# Substitutions in a minibinder against VapC

The target is the bacterial tRNA(fMet)-specific endonuclease VapC.

Target sequence: MFLLDSDIATLAMREHERVSARLAATDPELVALTLITRLEMLRGRIDAVIKAASAEELLRACLGLATSEEFIGAYRIVQISESAAEQFVQLRANKKLKKIGPGDTLQAAIALATGATLVTRNIKDYASVPGLKLENWAD

Starting binder sequence: MSPEEKIKILIKIAEAVAEEFIERLMELLKEIKEILIRLGSEDDKEKREEIREELGEAKKEFKRLDKEWDEAFDEHLEELERELEEEEEEQ

Predicted structure:
Amino acid sequence: MFLLDSDIATLAMREHERVSARLAATDPELVALTLITRLEMLRGRIDAVIKAASAEELLRACLGLATSEEFIGAYRIVQISESAAEQFVQLRANKKLKKIGPGDTLQAAIALATGATLVTRNIKDYASVPGLKLENWAD
Amino acid sequence: MSPEEKIKILIKIAEAVAEEFIERLMELLKEIKEILIRLGSEDDKEKREEIREELGEAKKEFKRLDKEWDEAFDEHLEELERELEEEEEEQ
């Protein structure tokens, strides 16, 4: 199973060439999002709404938010299991990993708990997480 | 209650808050879309200004939701981490 982070999922939504090609070659039942990815994608659209200076800019920002939710709705959303919470506690206790934020730590914990491959552009940030399978579909 | 049990409970609460955040965000999206439709079809200047005030209030609600996310998800997890570190340092 492959879990897309918000950067990869956003590239997929915008039909990035390399991400789209890999996604098309992957069984869609093996691709999922986490609740964290969903929230990060939707939350990223809020800033555009707040900054909009005209009705046209606001309409565009709101359409972007609606498009993001529609895209997300095509995927299974993996919830935060008890096992993921246990992985999170272990990862946060590792002081070498504290440079990754709590959201990224929880993303890694979910991937570890499910045995999934985390698809991200941030290979370097996650590389120190023991046992985490990583792929970069964009580069 | 053990620190591990507290973290697990907070994660479950954060998950529930995240689902509520998404629901409120989608409700605001529907509201803004309706307001924009009304604005595009209104010819009277005074009524258009009233509709623009409604848009302004809806935009403020987006900002409030963003702040609530920080307080409900990221801040709570970081606070529990600090509590766990303090317990480890006390002997």
């Amino acid at each position: 199973m492959f879990l897309l982070d918000s950067d990869i999922a956003t590239l997929a939504m915008r039909e990035h060439e390399r991400v789209s090609a890999r996604l098309a070659a992957t069984d869609p039942e093996l691709v999922a999002l986490t609740l964290i990815t969903r929230l990060e994608m939707l939350r990223g659209r809020i800033d555009a709404v707040i900054k909009a200076a005209s009705a046209e800019e606001l309409l565009r920002a709101c359409l972007g938010l609606a498009t993001s939710e529609e895209f997300i709705g095509a995927y299974r959303i993996v919830q935060i299991s008890e096992s993921a919470a246990e992985q999170f506690v272990q990862l946060r206790a590792n002081k070498k990993l504290k440079k990754i934020g709590p959201g990224d730590t929880l993303q890694a914990a979910i991937a570890l708990a499910t045995g999934a491959t985390l698809v991200t552009r941030n290979i370097k940030d996650y590389a120190s997480v023991p046992g985490l399978k990583l792929e970069n579909w964009a580069d | 209650m053990s620190p591990e049990e507290k973290i697990k409970i907070l994660i479950k609460i954060a998950e529930a808050v995240a689902e509520e955040f998404i629901e409120r965000l989608m409700e605001l999206l529907k509201e803004i879309k309706e307001i924009l439709i009304r604005l595009g079809s209104e010819d009277d200047k005074e009524k258009r200004e009233e509709i623009r005030e409604e848009l302004g209030e809806a935009k403020k609600e987006f900002k409030r939701l963003d702040k609530e996310w920080d307080e409900a998800f990221d801040e709570h997890l970081e606070e529990l981490e600090r509590e766990l570190e303090e317990e480890e340092e006390e002997q």

Every structure and effect on binding described here is computed, not measured.

## Lysine 63 to tyrosine, glutamate 81 to glutamine

In the starting baseline, binder Lys63 touches target Ile50, and binder Glu81 forms a salt bridge with target Arg92. Do these substitutions reduce affinity?

Prediction: No, affinity seems steady, and the baseline stays.

The tyrosine still touches target Ile50, and the glutamine hydrogen-bonds to target Arg92, so each plausibly fills the old role.

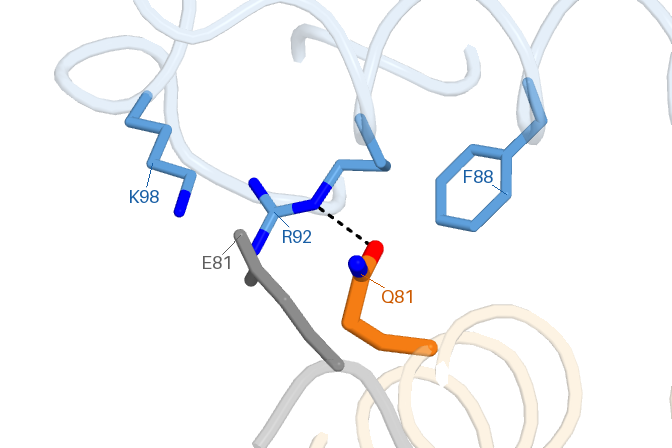
Glutamate 81 to glutamine, old side chain gray and new orange, with target Phe88, Arg92 and Lys98 in blue. Only one of the repeated predictions is pictured each time, with dashes for its possible hydrogen bonds; the text counts only contacts that most of the models share.

## Leucine 29 to lysine, lysine 63 to threonine, glutamate 85 to glutamine

Binder Leu29 lies against target Cys62, Leu65 and Ala66. The binder's Lys63 meets target Ile50, and its Glu85 pairs with target Lys98. How well does this variant bind?

Prediction: Probably less well than the baseline, which stands.

Its placement is uncertain. Putting a charge on the nonpolar patch opposite binder position 29 may contribute.

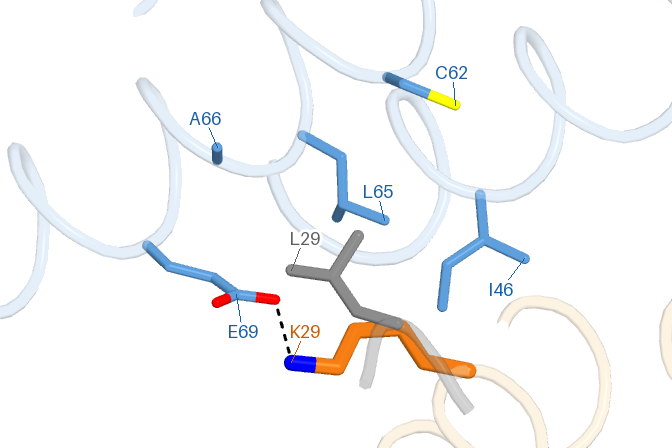
Leucine 29 to lysine, with target Cys62, Leu65 and Ala66.

## Valine 17 to leucine, isoleucine 22 to leucine, lysine 59 to arginine

Binder Val17 has no stable target contact, while binder Ile22 touches target Arg38, Leu39 and Leu42. Binder Lys59 lies along target Val49, Ile50 and Leu58 and hydrogen-bonds to the backbone of target Ala52. Is this variant better, worse or equivalent?

Prediction: A far worse binder, so it is dropped.

No reliable complex emerges. Binder positions 22 and 59 may be sensitive to shape even when their chemistry is conserved.

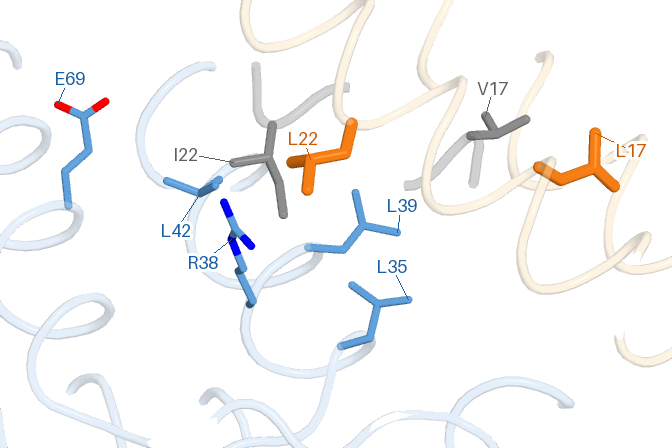
Isoleucine 22 to leucine and valine 17 to leucine, with target Leu35, Arg38, Leu39 and Leu42.

## Isoleucine 7 to alanine, lysine 63 to asparagine, phenylalanine 73 to glutamine

The binder's Ile7 rests on target Phe88 and Val89, its Lys63 meets target Ile50, and its Phe73 grazes target Leu106. Does binding go down?

Prediction: Yes, it goes down sharply. The baseline stays.

The new contacts cannot be assigned, though losing nonpolar bulk could weaken both the interface and the binder's own fold.

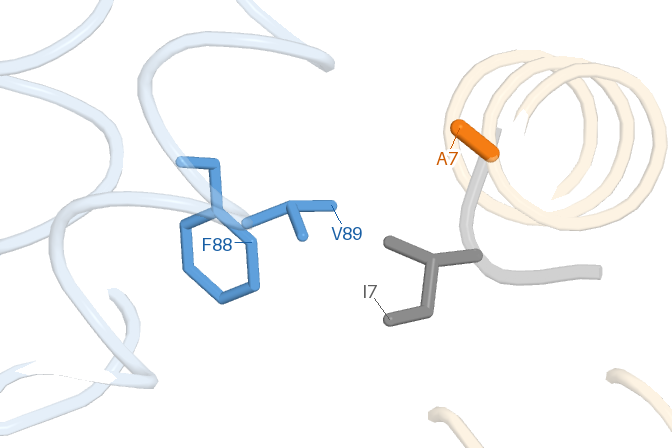
Isoleucine 7 to alanine, laid onto the baseline's pose, with target Phe88 and Val89.

## Leucine 39 to aspartate, lysine 59 to valine

Binder Leu39 brushes target Ala55, and binder Lys59 reaches past target Val49, Ile50 and Leu58 to the backbone of target Ala52. Is this variant predicted to bind more strongly?

Prediction: No, it appears to bind far more weakly and is set aside.

Its position on the target is unresolved. Valine cannot supply the lysine's hydrogen bond, but the aspartate's charge could also matter.

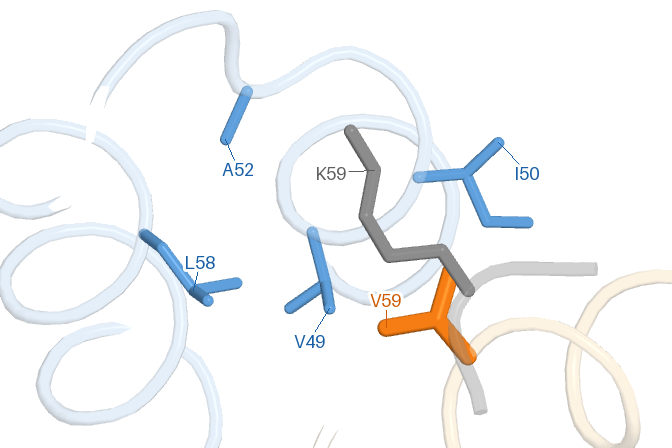
Lysine 59 to valine, with target Val49, Ile50, Ala52 and Leu58.

## Isoleucine 32 to valine

Binder Ile32 contacts target Leu58 and Cys62. Is trimming it to valine a gain, a loss or a wash?

Prediction: A gain, and this variant becomes the baseline.

The valine touches only target Cys62. Binder Lys33 now meets target Ala66 and forms a salt bridge with target Glu69, while some nonpolar contacts disappear. The smaller side chain may let the helix settle differently.

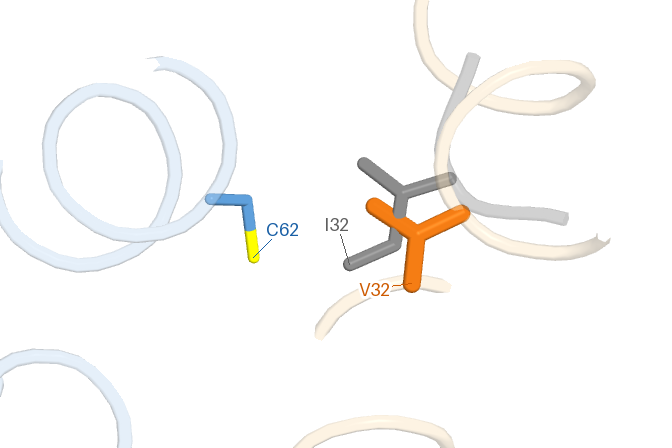
Isoleucine 32 to valine, the old binder laid onto the new pose, with target Cys62.

## Isoleucine 22 to leucine, leucine 29 to alanine

Binder Ile22 now touches target Arg38 and Leu39, and binder Leu29 touches target Leu65, Ala66 and Glu69. Do these substitutions reduce affinity?

Prediction: Yes, affinity seems to fall steeply. Neither is kept.

No dependable arrangement is found. Both positions also changed in earlier weakened variants, suggesting that this stretch needs a close fit, although neither is tested alone.

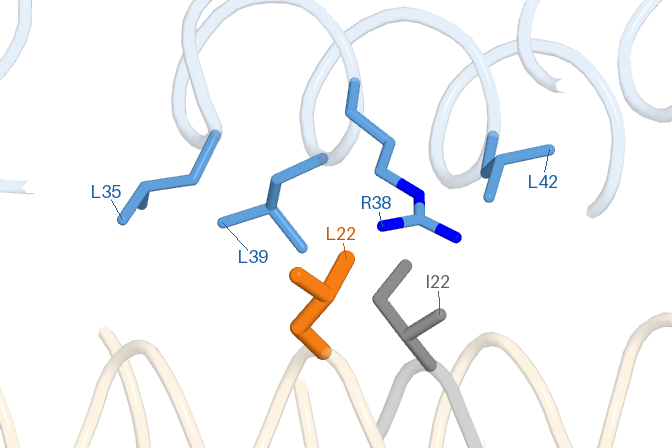
Isoleucine 22 to leucine, with target Leu35, Arg38, Leu39 and Leu42.

## Lysine 8 to asparagine, phenylalanine 21 to tyrosine, glutamate 88 to lysine

The binder's Lys8 pairs with target Glu86, its Phe21 sits against target Leu39 and Arg43, and its Glu88 skims target Arg92 and Ala93. How well does this variant bind?

Prediction: Probably much less well, so the baseline holds.

The asparagine only grazes target Glu82, the tyrosine meets target Leu39 and Ile46, and the new lysine has no lasting partner. The lost salt bridge or a hydroxyl in nonpolar surroundings could be responsible.

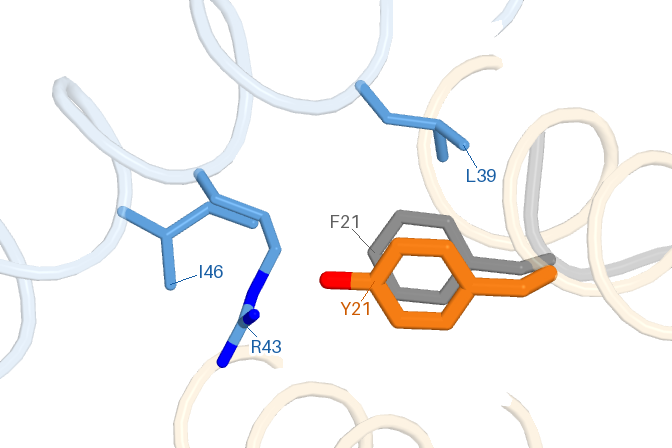
Phenylalanine 21 to tyrosine, with target Leu39, Arg43 and Ile46.

## Glutamate 15 to glutamine, leucine 77 to phenylalanine

Binder Glu15 touches target Leu35 and Ile80, hydrogen-bonding to the latter's backbone. Binder Leu77 has no consistent target contact in this baseline. Is the variant better, worse or equivalent?

Prediction: A better binder. Both substitutions join the baseline.

The glutamine preserves the glutamate's contacts, and the phenylalanine reaches target Pro102. A neutral amide may be easier to bury, and the ring adds packing, apparently outweighing lost salt bridges to target Glu86 and Arg92.

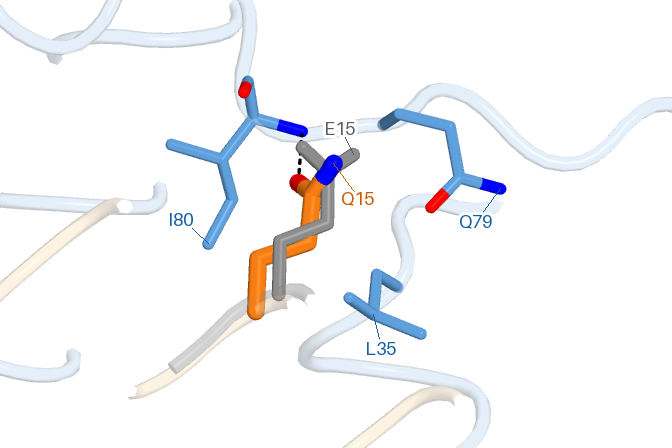
Glutamate 15 to glutamine, with target Leu35, Gln79 and Ile80.

## Glutamine 15 to glutamate, tryptophan 69 to tyrosine, phenylalanine 77 to methionine

The binder's Gln15 contacts target Leu35 and Ile80, its Trp69 covers target Leu39 and Arg43, and its Phe77 meets target Pro102. Does binding go down?

Prediction: Yes, it goes down, and the baseline is retained.

The glutamate keeps target Ile80 but loses Leu35, the tyrosine retains the tryptophan's partners, and the methionine merely brushes target Leu106. Replacing both newly adopted residues probably contributes.

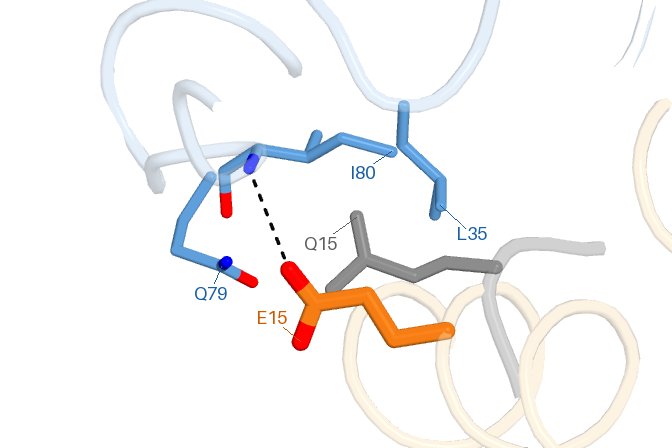
Glutamine 15 to glutamate, with target Leu35, Gln79 and Ile80.

## Isoleucine 11 to phenylalanine

Binder Ile11 nestles among target Ala85, Phe88 and Leu106. Is the phenylalanine variant predicted to bind more strongly?

Prediction: No, it appears to bind more weakly. Isoleucine stays.

The ring has the same partners, but binder Ile7 loses target Phe88, and binder Glu4 and Lys8 lose target Val89. In this baseline, extra bulk may nudge the start of the helix away.

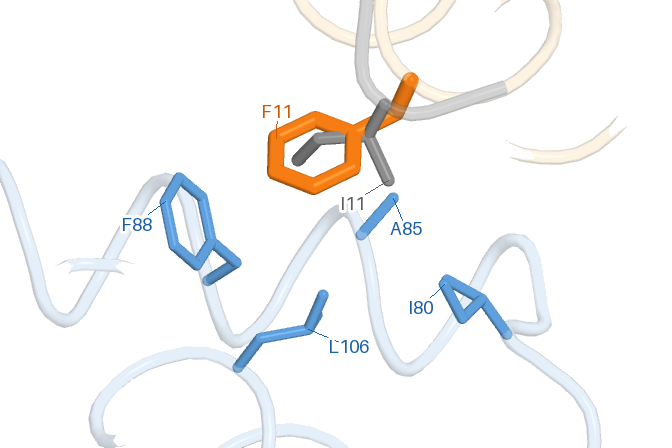
Isoleucine 11 to phenylalanine, with target Ile80, Ala85, Phe88 and Leu106.

## Glutamine 15 to arginine, aspartate 66 to proline, glutamine 91 to leucine

The binder's Gln15 meets target Leu35 and Ile80, its Asp66 pairs with target Arg43 and touches target Ile50, and its Gln91 touches target Lys95. Gain, loss or wash?

Prediction: A loss, leaving the baseline unchanged.

The arginine keeps the backbone bond to target Ile80, the proline meets target Ile46, and the leucine finds no regular partner. Proline removes a salt bridge and tends to disrupt helices, making it a plausible cause.

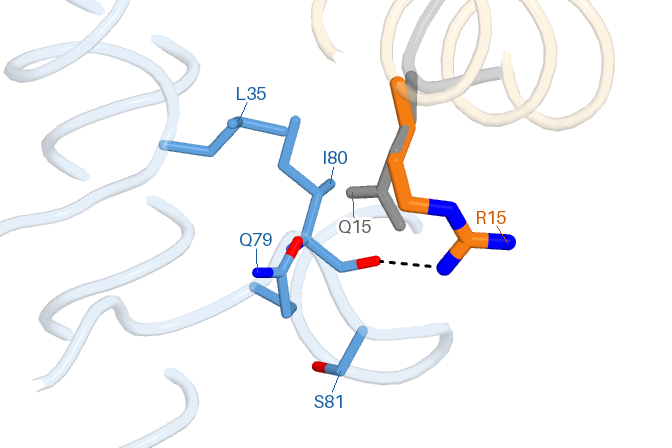
Glutamine 15 to arginine, with target Leu35, Gln79, Ile80 and Ser81.

## Alanine 18 to methionine, leucine 29 to alanine

Binder Ala18 touches target Leu39, while binder Leu29 spans target Leu65, Ala66 and Glu69. Do these substitutions reduce affinity?

Prediction: Yes, affinity seems to drop greatly. The baseline stands.

The binder shifts, placing the methionine on target Leu35 and the new alanine on target Ile46. Shortening the leucine may remove an anchor.

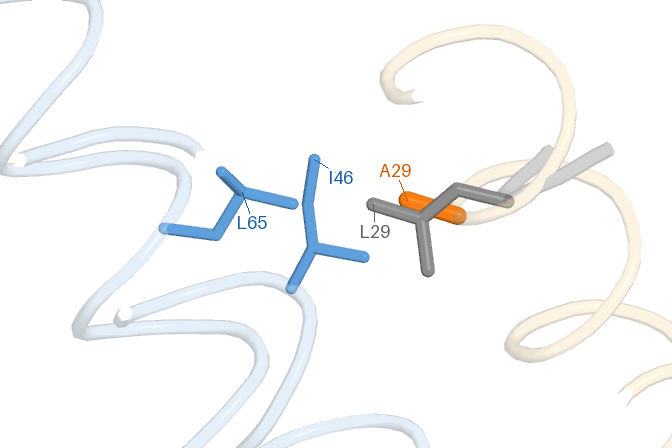
Leucine 29 to alanine, the old binder laid onto the new pose, with target Ile46 and Leu65.

## Glutamate 81 to aspartate

Binder Glu81 currently rests against target Pro102. With aspartate there, how well does the variant bind?

Prediction: Probably less well, so glutamate remains.

The aspartate forms a salt bridge with target Arg92 in place of that contact, and binder Lys8 trades target Val89 for a bridge to target Glu86. These exchanges do not clearly explain the decline.

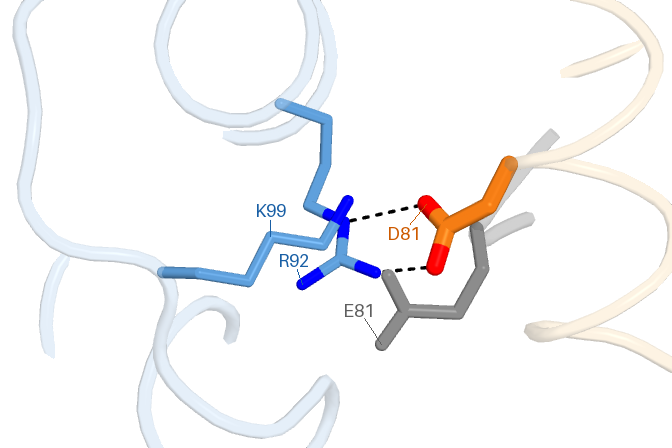
Glutamate 81 to aspartate, the old binder laid onto the new pose, with target Arg92 and Lys99.

## Alanine 18 to methionine, leucine 25 to glycine, leucine 80 to isoleucine

The binder's Ala18 touches target Leu39, its Leu25 meets target Leu42 and Ile46, and its Leu80 rests on target Phe88. Is this variant better, worse or equivalent?

Prediction: A better binder, and the new baseline.

The methionine spreads across target Leu35, Ile36 and Leu39, and the isoleucine keeps target Phe88. The glycine makes no stable contact, but binder Phe21 gains target Leu42. Adding bulk at one site while removing it nearby may improve the fit, though no substitution is isolated.

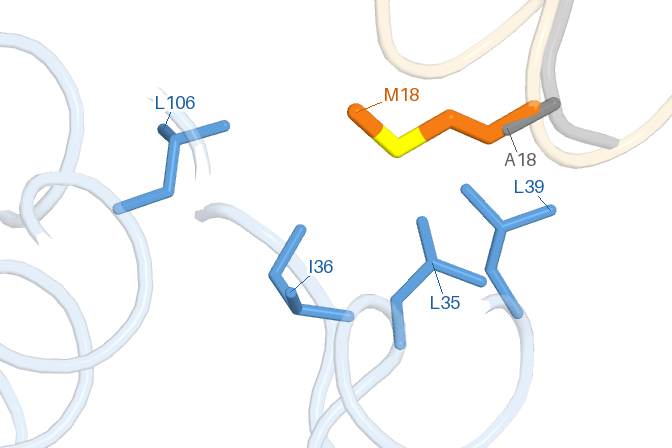
Alanine 18 to methionine, with target Leu35, Ile36, Leu39 and Leu106.

## Isoleucine 11 to phenylalanine, histidine 76 to tyrosine

Binder Ile11 now contacts target Ala85 and Phe88, while binder His76 has no persistent target partner. Does binding go down?

Prediction: No, it stays about level, and the baseline is kept.

The phenylalanine adds target Leu106, the tyrosine stays unengaged, and binder Ile80 loses target Phe88. Since phenylalanine alone was unfavorable earlier, its effect seems to depend on the surrounding sequence.

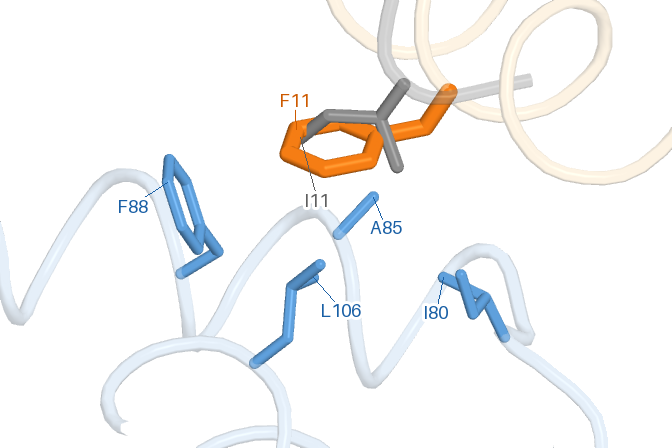
Isoleucine 11 to phenylalanine, with target Ile80, Ala85, Phe88 and Leu106.

## Which design comes out best?

The best design carries Gln15, Met18, Gly25, Val32, Phe77 and Ile80. It is predicted to bind far better than the start, with a confidently modelled interface.

Final binder sequence: MSPEEKIKILIKIAQAVMEEFIERGMELLKEVKEILIRLGSEDDKEKREEIREELGEAKKEFKRLDKEWDEAFDEHFEEIERELEEEEEEQ

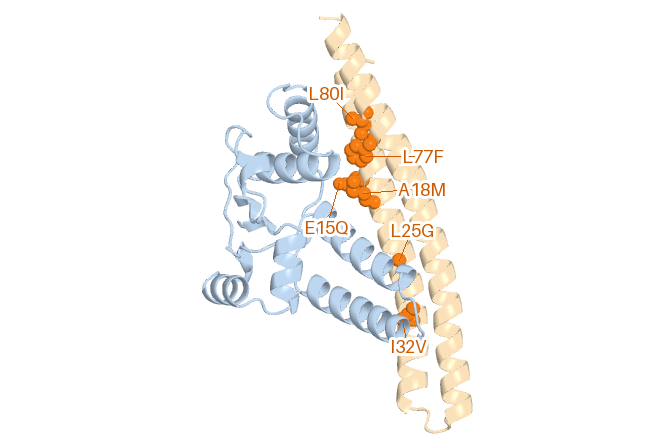
The final complex, target pale blue and binder pale orange, with side chains that differ from the start as orange spheres.

## What does this target want from a binder?

The predictions favor a long, closely fitted nonpolar face. On the binder's first helix, flexible Met18, aromatic Phe21 and branched Ile22 cover the target helix from Leu35 to Ile46. Binder Leu29 and the smaller Val32 suit the patch around target Cys62 and Leu65, while binder Ile7 and Ile11 cover target Ala85, Phe88 and Val89. On the second helix, the ring of Trp69 lies on target Leu39 and Arg43, and that of Phe77 meets target Phe88, Pro102 and Leu106.

The favored polar contacts include hydrogen bonds from neutral binder Gln15 and long binder Lys59 to the target backbone at Ile80 and Ala52, respectively. Acidic binder Asp66 and Asp70 pair with target Arg43. Extra salt bridges alone do not reliably improve predicted binding.

The clearest things to avoid in the binder are aspartate at 81 and, depending on context, phenylalanine at 11. The predictions also disfavor variants with lysine or alanine at 29, leucine at 22, arginine or valine at 59, or proline at 66, although each of these appears only alongside other substitutions.